A proline at the start of a helix marked one edge of the binding site on the target, a carrier domain-containing protein from Candidatus Woesebacteria. The site ran along that helix and across a neighboring segment, mixing hydrophobic side chains with several aspartates. All structures and binding effects described here were computed, and would need experiments to confirm them.

Target sequence: MDSPDKLNIIKVKKILAEHLGIEPDDIELNDSLTEDLHMKPSDIVDFTVGLSSKGIETDKIDLTSIETLGDLLESLGYDIEY

Starting minibinder, 77 residues: SKEVERRIERIVHKAKGLGNYVKRMVKLIRESGLSDEEKEEALERLLKFFVLGLKDIIEDADPVLRTMGQSVEDVLN

Modelled complex:
């Protein structure tokens, strides 16, 4: 049985993939949101609004300090296994 | 038209999201235990992030203006 964090990470990847119009399997934890996924600041904020609408608390995330999806997940408090 | 209305509403949504985020972060920085120097540095990074987000949103308006025979360049000049 997958850990709660692993299930939450899959959910976040799915939401991000839908936001970007790509497949979840095309997203790696080490992908840069800006350089690899081509997200601008407004896209990243909009993505976090989408997370909040799905019940994932994002109120305390410092988006200026986040480069990769893995960084964002760690900021959400999830245990990341690379 | 309804299409123009929808595009404007999307731009407004992005602007509200960006503004709300920046407002929350100003409060978090103000209420933090950071030194005055660290707060100033955090606010500087936040302001740059905000400016880039605003530029992005302004650029989103360009295709909408172009359906009316205008552009962001026309409006800003």
């Amino acid at each position: 049985m997958d850990s709660p964090d692993k299930l939450n990470i899959i959910k976040v990847k799915k939401i991000l993939a839908e936001h970007l119009g790509i497949e979840p399997d095309d997203i790696e934890l080490n992908d840069s949101l800006t350089e690899d996924l081509h997200m601008k600041p407004s896209d990243i904020v909009d993505f976090t609004v989408g997370l909040s609408s799905k019940g994932i608390e994002t109120d305390k995330i410092d988006l200026t300090s986040i480069e990769t999806l893995g960084d964002l997940l760690e900021s959400l408090g999830y245990d990341i296994e690379y | 038209s309804k299409e123009v209305e929808r595009r404007i509403e999307r731009i407004v949504h992005k602007a509200k999201g960006l503004g709300n985020y920046v407002k929350r972060m100003v409060k978090l920085i103000r209420e933090s235990g950071l030194s005055d120097e660290e707060k100033e540095e955090a606010l500087e990074r936040l302001l740059k992030f905000f400016v880039l987000g605003l530029k992005d949103i302004i650029e989103d308006a360009d295709p909408v203006l172009r359906t009316m025979g205008q552009s962001v360049e026309d409006v800003l000049n």

In the starting model, the binder's first helix laid Tyr21 against target Val45 and Leu63, and Met25 against target Asp62, while its His13 and Lys14 reached target Asp46 and Asp43, respectively. The second helix set Phe49 and Leu52 against the target's proline, Pro41, and Asp56 and Ile57 against target Ser42. Each new design was made by mutating the running best, initially this binder.

Introduced into this binder, p.Leu18Ile and p.Tyr21Val were a setback for predicted binding. Binder Leu18 had only grazed target Val45, but Tyr21 had combined its packing with hydrogen bonds to the backbone of target Ile61 and Leu63. The design could not be placed confidently on the target. Valine has neither the reach nor the hydroxyl of tyrosine, a plausible cause, although the mutations were not separated.

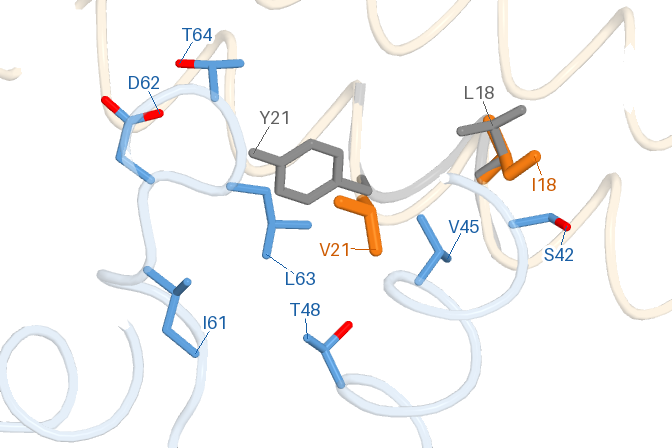
Binder p.Tyr21Val and p.Leu18Ile near target Val45, Ile61 and Leu63, with old side chains in gray, new ones in orange and target residues in blue. Throughout, dashed lines are the polar contacts of just the one model drawn; the text follows the consensus of the predictions, so the two can differ.

The takeaway for p.Phe49Val with p.Ile57Asn was that modeled binding deteriorated. Binder Phe49 had spanned target Pro41, Val45, Leu63 and Thr64, while Ile57 had rested on target Ser42. No reliable complex emerged. Shrinking one hydrophobic side chain and making the other polar probably left the second helix with too little packing surface.

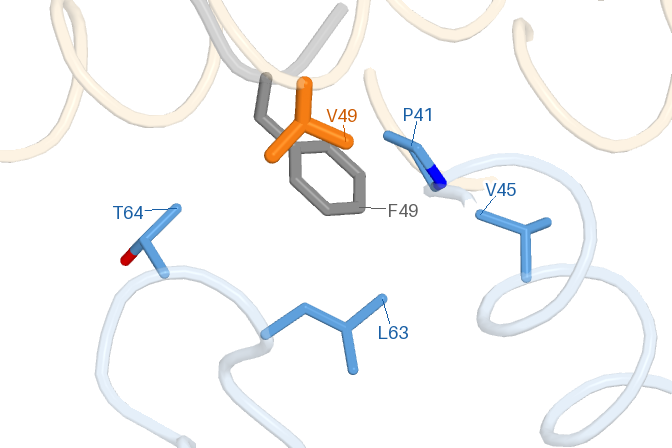
Binder p.Phe49Val beside target Pro41, Val45, Leu63 and Thr64.

The modeled complex suggested that p.Asp36Glu, versus the running best, left binding about the same. Neither acid made a lasting contact with the target from this position in the second helix, so the extra methylene apparently had little to affect. The mutation was not kept.

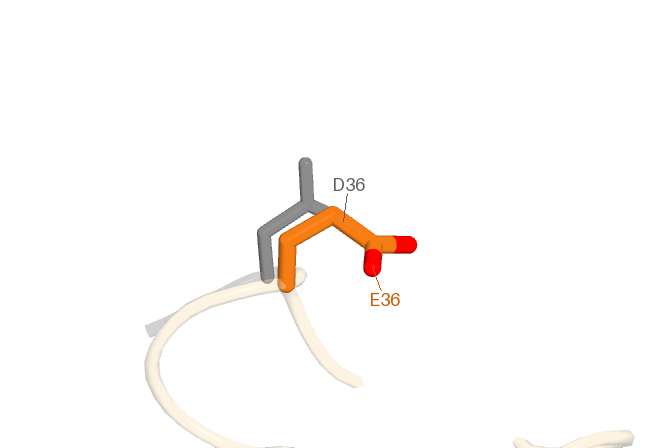
Binder p.Asp36Glu, with no target residue close enough to be drawn.

The design with p.Tyr21Phe and p.Leu46Ile was predicted to lose affinity for the target. Phenylalanine preserved the ring at binder position 21 but removed the hydroxyl that had bonded to the target backbone. Binder Leu46 had only brushed target Thr64. The missing hydroxyl was the likelier culprit, but with paired mutations and no dependable model of the complex, this remained an inference.

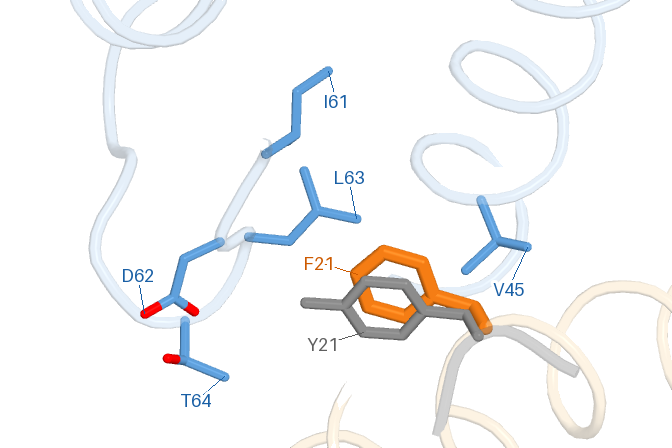
Binder p.Tyr21Phe near target Val45, Ile61 and Leu63.

With p.Arg24Lys, the binder was likely on par with the running best in predicted affinity. In the first helix, Arg24 had hardly reached target Asp59, whereas lysine lay against it and formed a salt bridge. Binder Arg45 also gained a salt bridge to target Asp62. Exposed ion pairs often barely repay the cost of shedding water, which may explain the lack of benefit. The starting binder remained the running best.

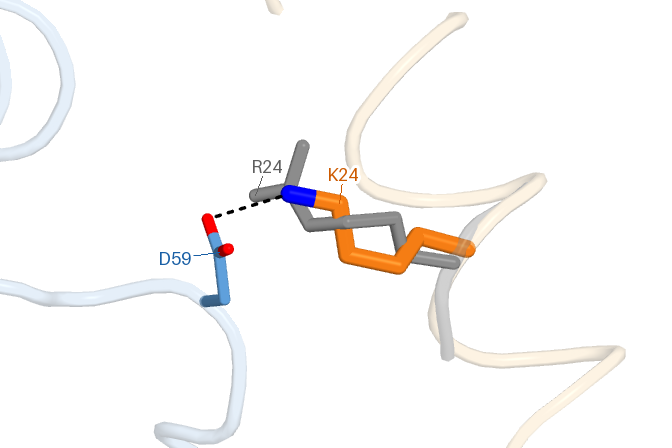
Binder p.Arg24Lys opposite target Asp59.

Introduced into the first helix, p.Gly17Asn was a large improvement for predicted binding. Glycine, having no side chain, had made only glancing contact with target Val45. Asparagine hydrogen-bonded to target Asp46 and nestled against Val49, its amide presumably being a well-placed donor for the carboxylate. Elsewhere, binder His13 gave up its bond to target Asp46, and binder Leu28 met target Lys60. Binder Asp56 gained a bond to the backbone of target Ser42 and no longer sat close to the like charge of target Asp43. This design became the running best.

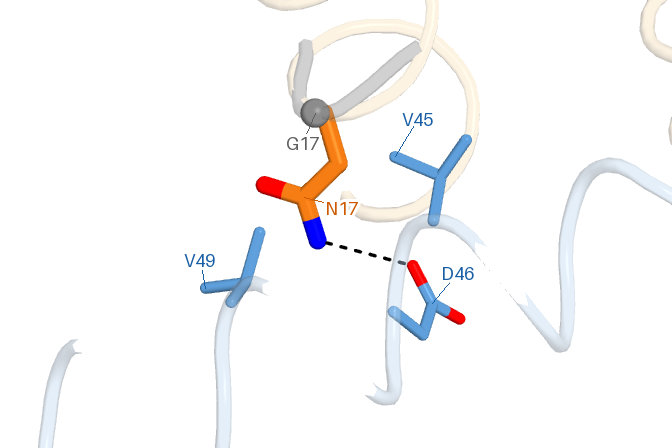
Binder p.Gly17Asn beside target Val45, Asp46 and Val49.

For p.Leu28Met with p.Phe49Tyr, the takeaway was that computed binding deteriorated. Methionine touched target Lys60 as leucine had. Tyrosine retained contact with target Pro41, Leu63 and Thr64 but lost Val45. Binder Tyr21 also lost its bond to the backbone of target Ile61, and binder Asp56 its packing against target Ser42. The added hydroxyl may have displaced the ring from a largely nonpolar patch, though methionine could have contributed.

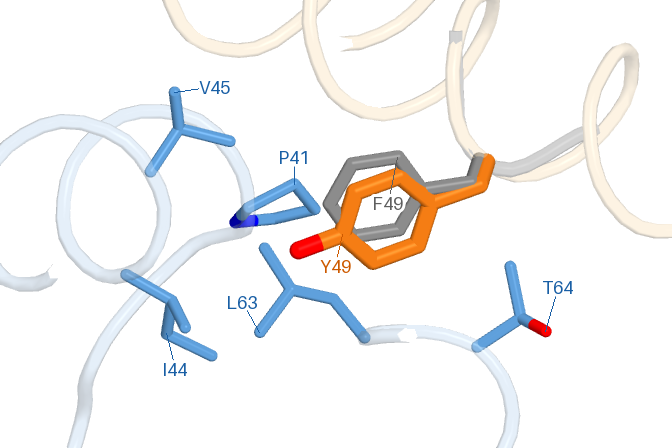
Binder p.Phe49Tyr among target Pro41, Ile44, Val45, Leu63 and Thr64.

Modeling suggested that p.Leu18Trp with p.Leu52Val greatly loosened binding relative to the running best. Binder Leu18 and Leu52 had only skimmed target Val45 and Pro41, respectively, and the new design found no convincing placement. Such faint contacts did not explain so large a loss. Bulky tryptophan or β-branched valine might have disturbed the binder's own helices.

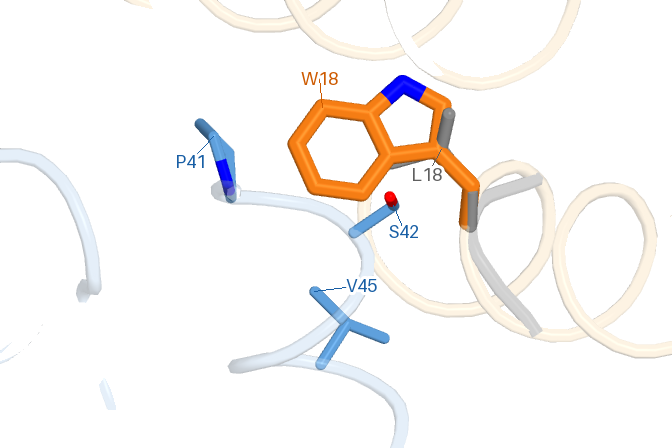
Binder p.Leu18Trp near target Pro41, Ser42 and Val45.

The p.Asn17Tyr design was expected to lose a great deal of affinity. It gave up the amide that had bonded to target Asp46 and fitted against Val49, and its position on the target became uncertain. Tyrosine can also donate a hydrogen bond, but from the end of a long, rigid ring that was probably too large for this space.

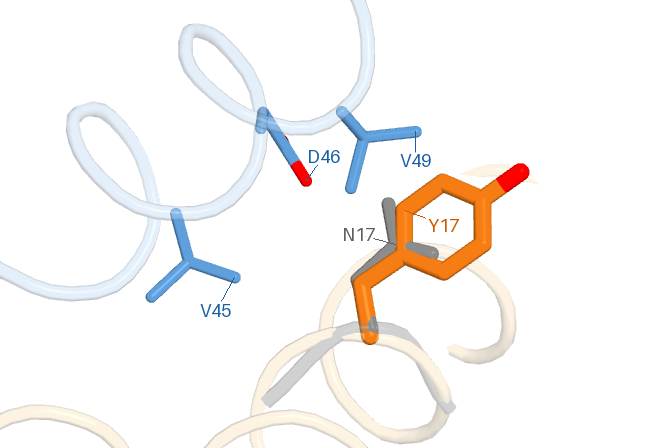
Binder p.Asn17Tyr with target Val45, Asp46 and Val49.

Placing p.Asn17Ser in the binder made it, by prediction, a far poorer binder than the running best. Serine only grazed target Val45, Asp46 and Val49, without the hydrogen bond. Binder Asp56 again approached the negative charge of target Asp43 and lost its packing against Ser42. Serine was apparently too short. Taken with glycine and tyrosine, it implied that binder position 17 needed a donor of just the proper reach.

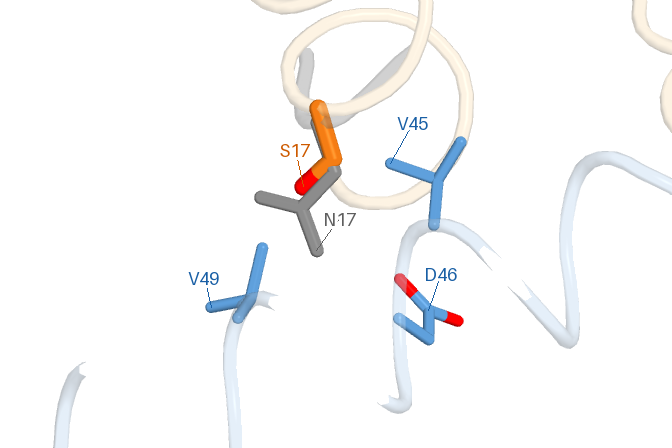
Binder p.Asn17Ser facing target Val45, Asp46 and Val49.

Introduced together, p.Met25Ile and p.Leu52Val were a large setback for predicted binding. Binder Met25 had lain against target Asp62, whereas isoleucine merely brushed target Asp59 and Ile61. Valine actually made fuller contact with target Pro41 than leucine had, while binder Asp56 stopped packing against target Ser42. Losing methionine's flexible reach may have mattered, but p.Leu52Val had now appeared in two much poorer designs and could not be cleared.

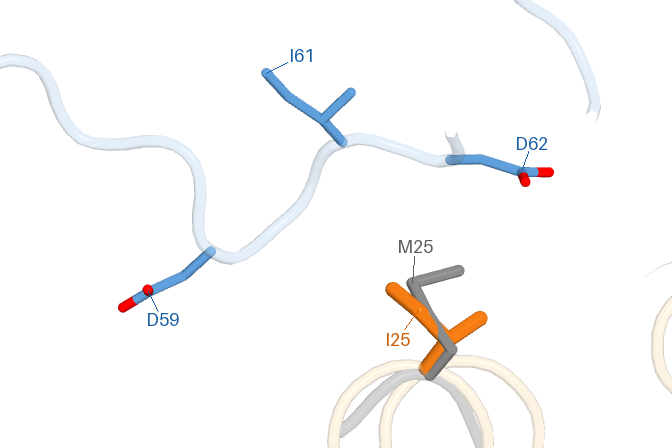
Binder p.Met25Ile near target Asp59, Ile61 and Asp62.

The takeaway for p.Asp56Gln was that predicted binding deteriorated. Glutamine kept the contact with target Lys40 and the hydrogen bonds to the side chain and backbone of Ser42, and even added a bond to target Asp43. However, it no longer packed against that serine. A short, negative side chain may have better suited the neighboring lysine and the start of the target helix, where backbone amides favor an anion.

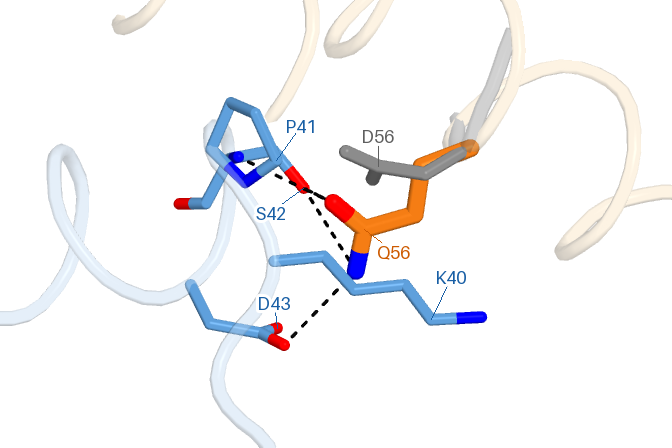
Binder p.Asp56Gln beside target Lys40, Pro41, Ser42 and Asp43.

The modeled complex suggested that p.Arg24Asn with p.Leu46His tightened binding to the target. Both original residues had been marginal at the interface. Now binder Asn24 hydrogen-bonded to the backbone of target Asp59, and binder His46 bonded to target Asp62 while resting on Thr64. Binder Arg45 also gained a bond to that threonine. These polar matches seemed to outweigh the loss of binder Tyr21's bond to target Ile61 and of binder Asp56's packing against target Ser42. Both mutations entered the running best, and neither could be credited alone.

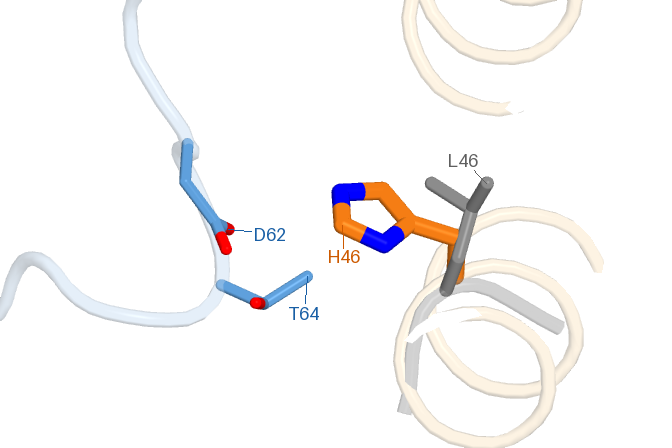
Binder p.Leu46His next to target Asp62 and Thr64.

The design with p.His13Ser and p.Lys14Arg was predicted to gain affinity. Binder His13 had by then only a faint contact with target Asp46, and serine made no steady contact. Binder Lys14 had touched target Ser42 and paired with Asp43. Arginine hydrogen-bonded to that serine and formed salt bridges with both target Asp43 and Asp46. Its broad guanidinium group offered the likeliest explanation, and both mutations were carried forward.

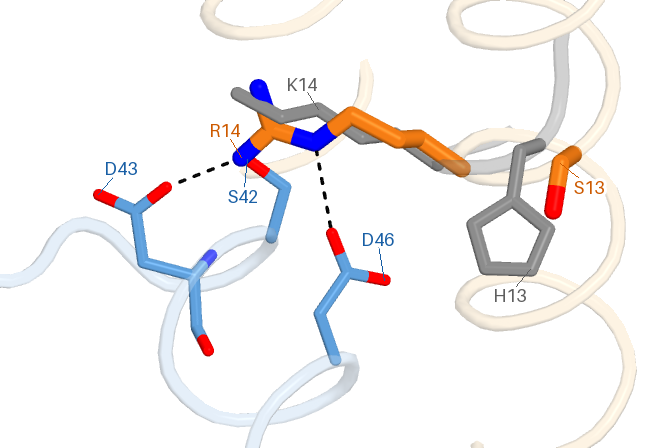
Binder p.Lys14Arg and p.His13Ser near target Ser42, Asp43 and Asp46.

With p.Arg14Lys and p.Asn17Gly, the design was computed to be a poorer binder than the running best. Lysine retained only the salt bridge to target Asp43, and glycine gave up the contacts with target Asp46 and Val49. Together these reversions stripped target Asp46 of its partners at both positions, which probably accounted for the loss.

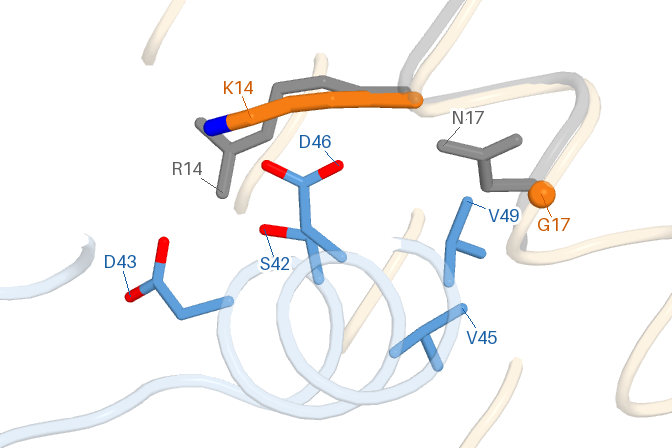
Binder p.Arg14Lys and p.Asn17Gly along target Ser42, Asp43, Val45, Asp46 and Val49.

Introduced alone, p.Phe49Gly was a large setback for predicted binding. It deleted the ring that had covered target Pro41, Val45, Leu63 and Thr64, and no trustworthy complex remained. Glycine may also have weakened the binder's second helix. This single mutation supported what the valine and tyrosine designs had hinted, that the patch preferred a large, nonpolar ring.

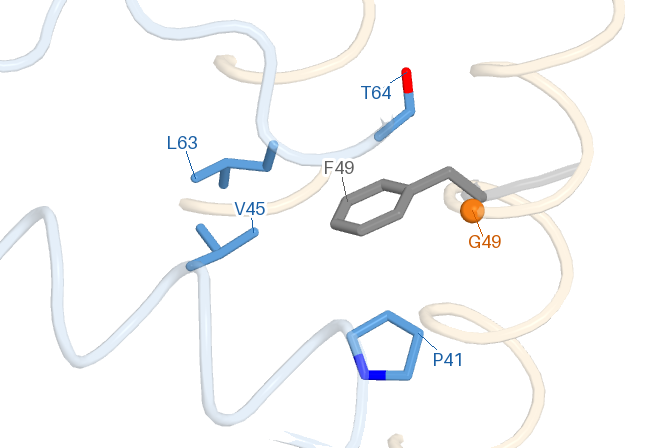
Binder p.Phe49Gly, laid onto the earlier design's pose, with target Pro41, Val45, Leu63 and Thr64.

For p.Leu18Trp with p.Leu52Tyr, the takeaway was that modeled binding deteriorated sharply. Tryptophan pressed against target Pro41, Ser42 and Val45, far more contact than leucine had made, while tyrosine lost the light touch on target Pro41. Meanwhile, binder Phe49 lost target Val45, and binder Asp56 lost its bond to the backbone of target Ser42. Tryptophan may have made its contacts at the expense of better ones, although it was never tested alone.

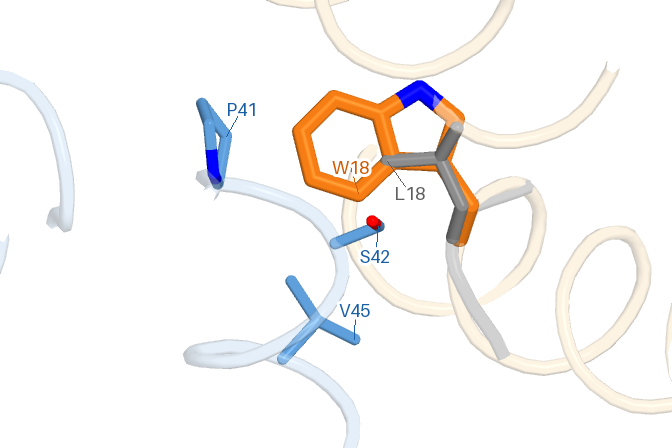
Binder p.Leu18Trp against target Pro41, Ser42 and Val45.

The modeled complex suggested that p.Glu40Arg with p.His46Leu, versus the running best, greatly loosened binding. Binder position 40 had no steady target contact with either charge. Leucine lost histidine's bond to target Asp62 and scarcely reached Thr64, and binder Arg45 lost its bond to that threonine. Binder Tyr21 regained its bond to target Ile61, evidently without compensating. The contacts pointed to the loss of histidine, though an indirect effect of the charge reversal remained possible.

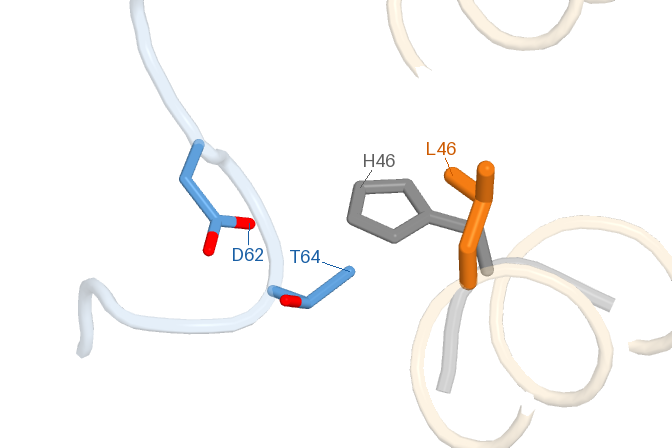
Binder p.His46Leu beside target Asp62 and Thr64.

The overall best design carried p.His13Ser, p.Lys14Arg, p.Gly17Asn, p.Arg24Asn and p.Leu46His. It was predicted to bind far better than the starting binder, with a confidently modeled interface.

Final sequence: SKEVERRIERIVSRAKNLGNYVKNMVKLIRESGLSDEEKEEALERHLKFFVLGLKDIIEDADPVLRTMGQSVEDVLN

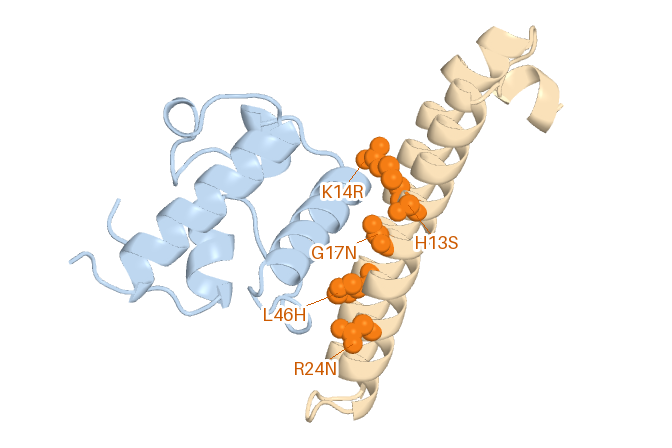
The whole final complex, with the target in pale blue, the binder in pale orange and the side chains that differ from the start as orange spheres.

The predictions favored an aromatic center surrounded by closely fitted polar groups. At the center, binder Phe49 supplied a nonpolar ring for target Pro41, Val45, Leu63 and Thr64, while binder Tyr21 added a ring whose hydroxyl reached the backbone of target Leu63. Along the target's acidic helix, the clearest preference was for a medium-length amide at binder position 17, accompanied by arginine at 14 to bridge target Asp43 and Asp46. Across the site, binder Asn24, Met25, Arg45 and His46 offered hydrogen-bond donors, packing and positive charge to target Asp59, Asp62 and Thor64. Acidic side chains suited the edge by target Lys40, where binder Asp56 held target Ser42 and binder Glu59 paired with the lysine.

The predictions disfavored a shorter or much bulkier residue at binder position 17, removal of the ring at 49, and glutamine at 56. Paired mutations also argued, less directly, against replacing binder Tyr21, Met25, His46 or Leu52, adding a hydroxyl at 49, or putting tryptophan at 18. New contacts alone did not ensure better predicted binding, which seemed to depend on side chains whose length and chemistry fitted the target while leaving the aromatic packing intact.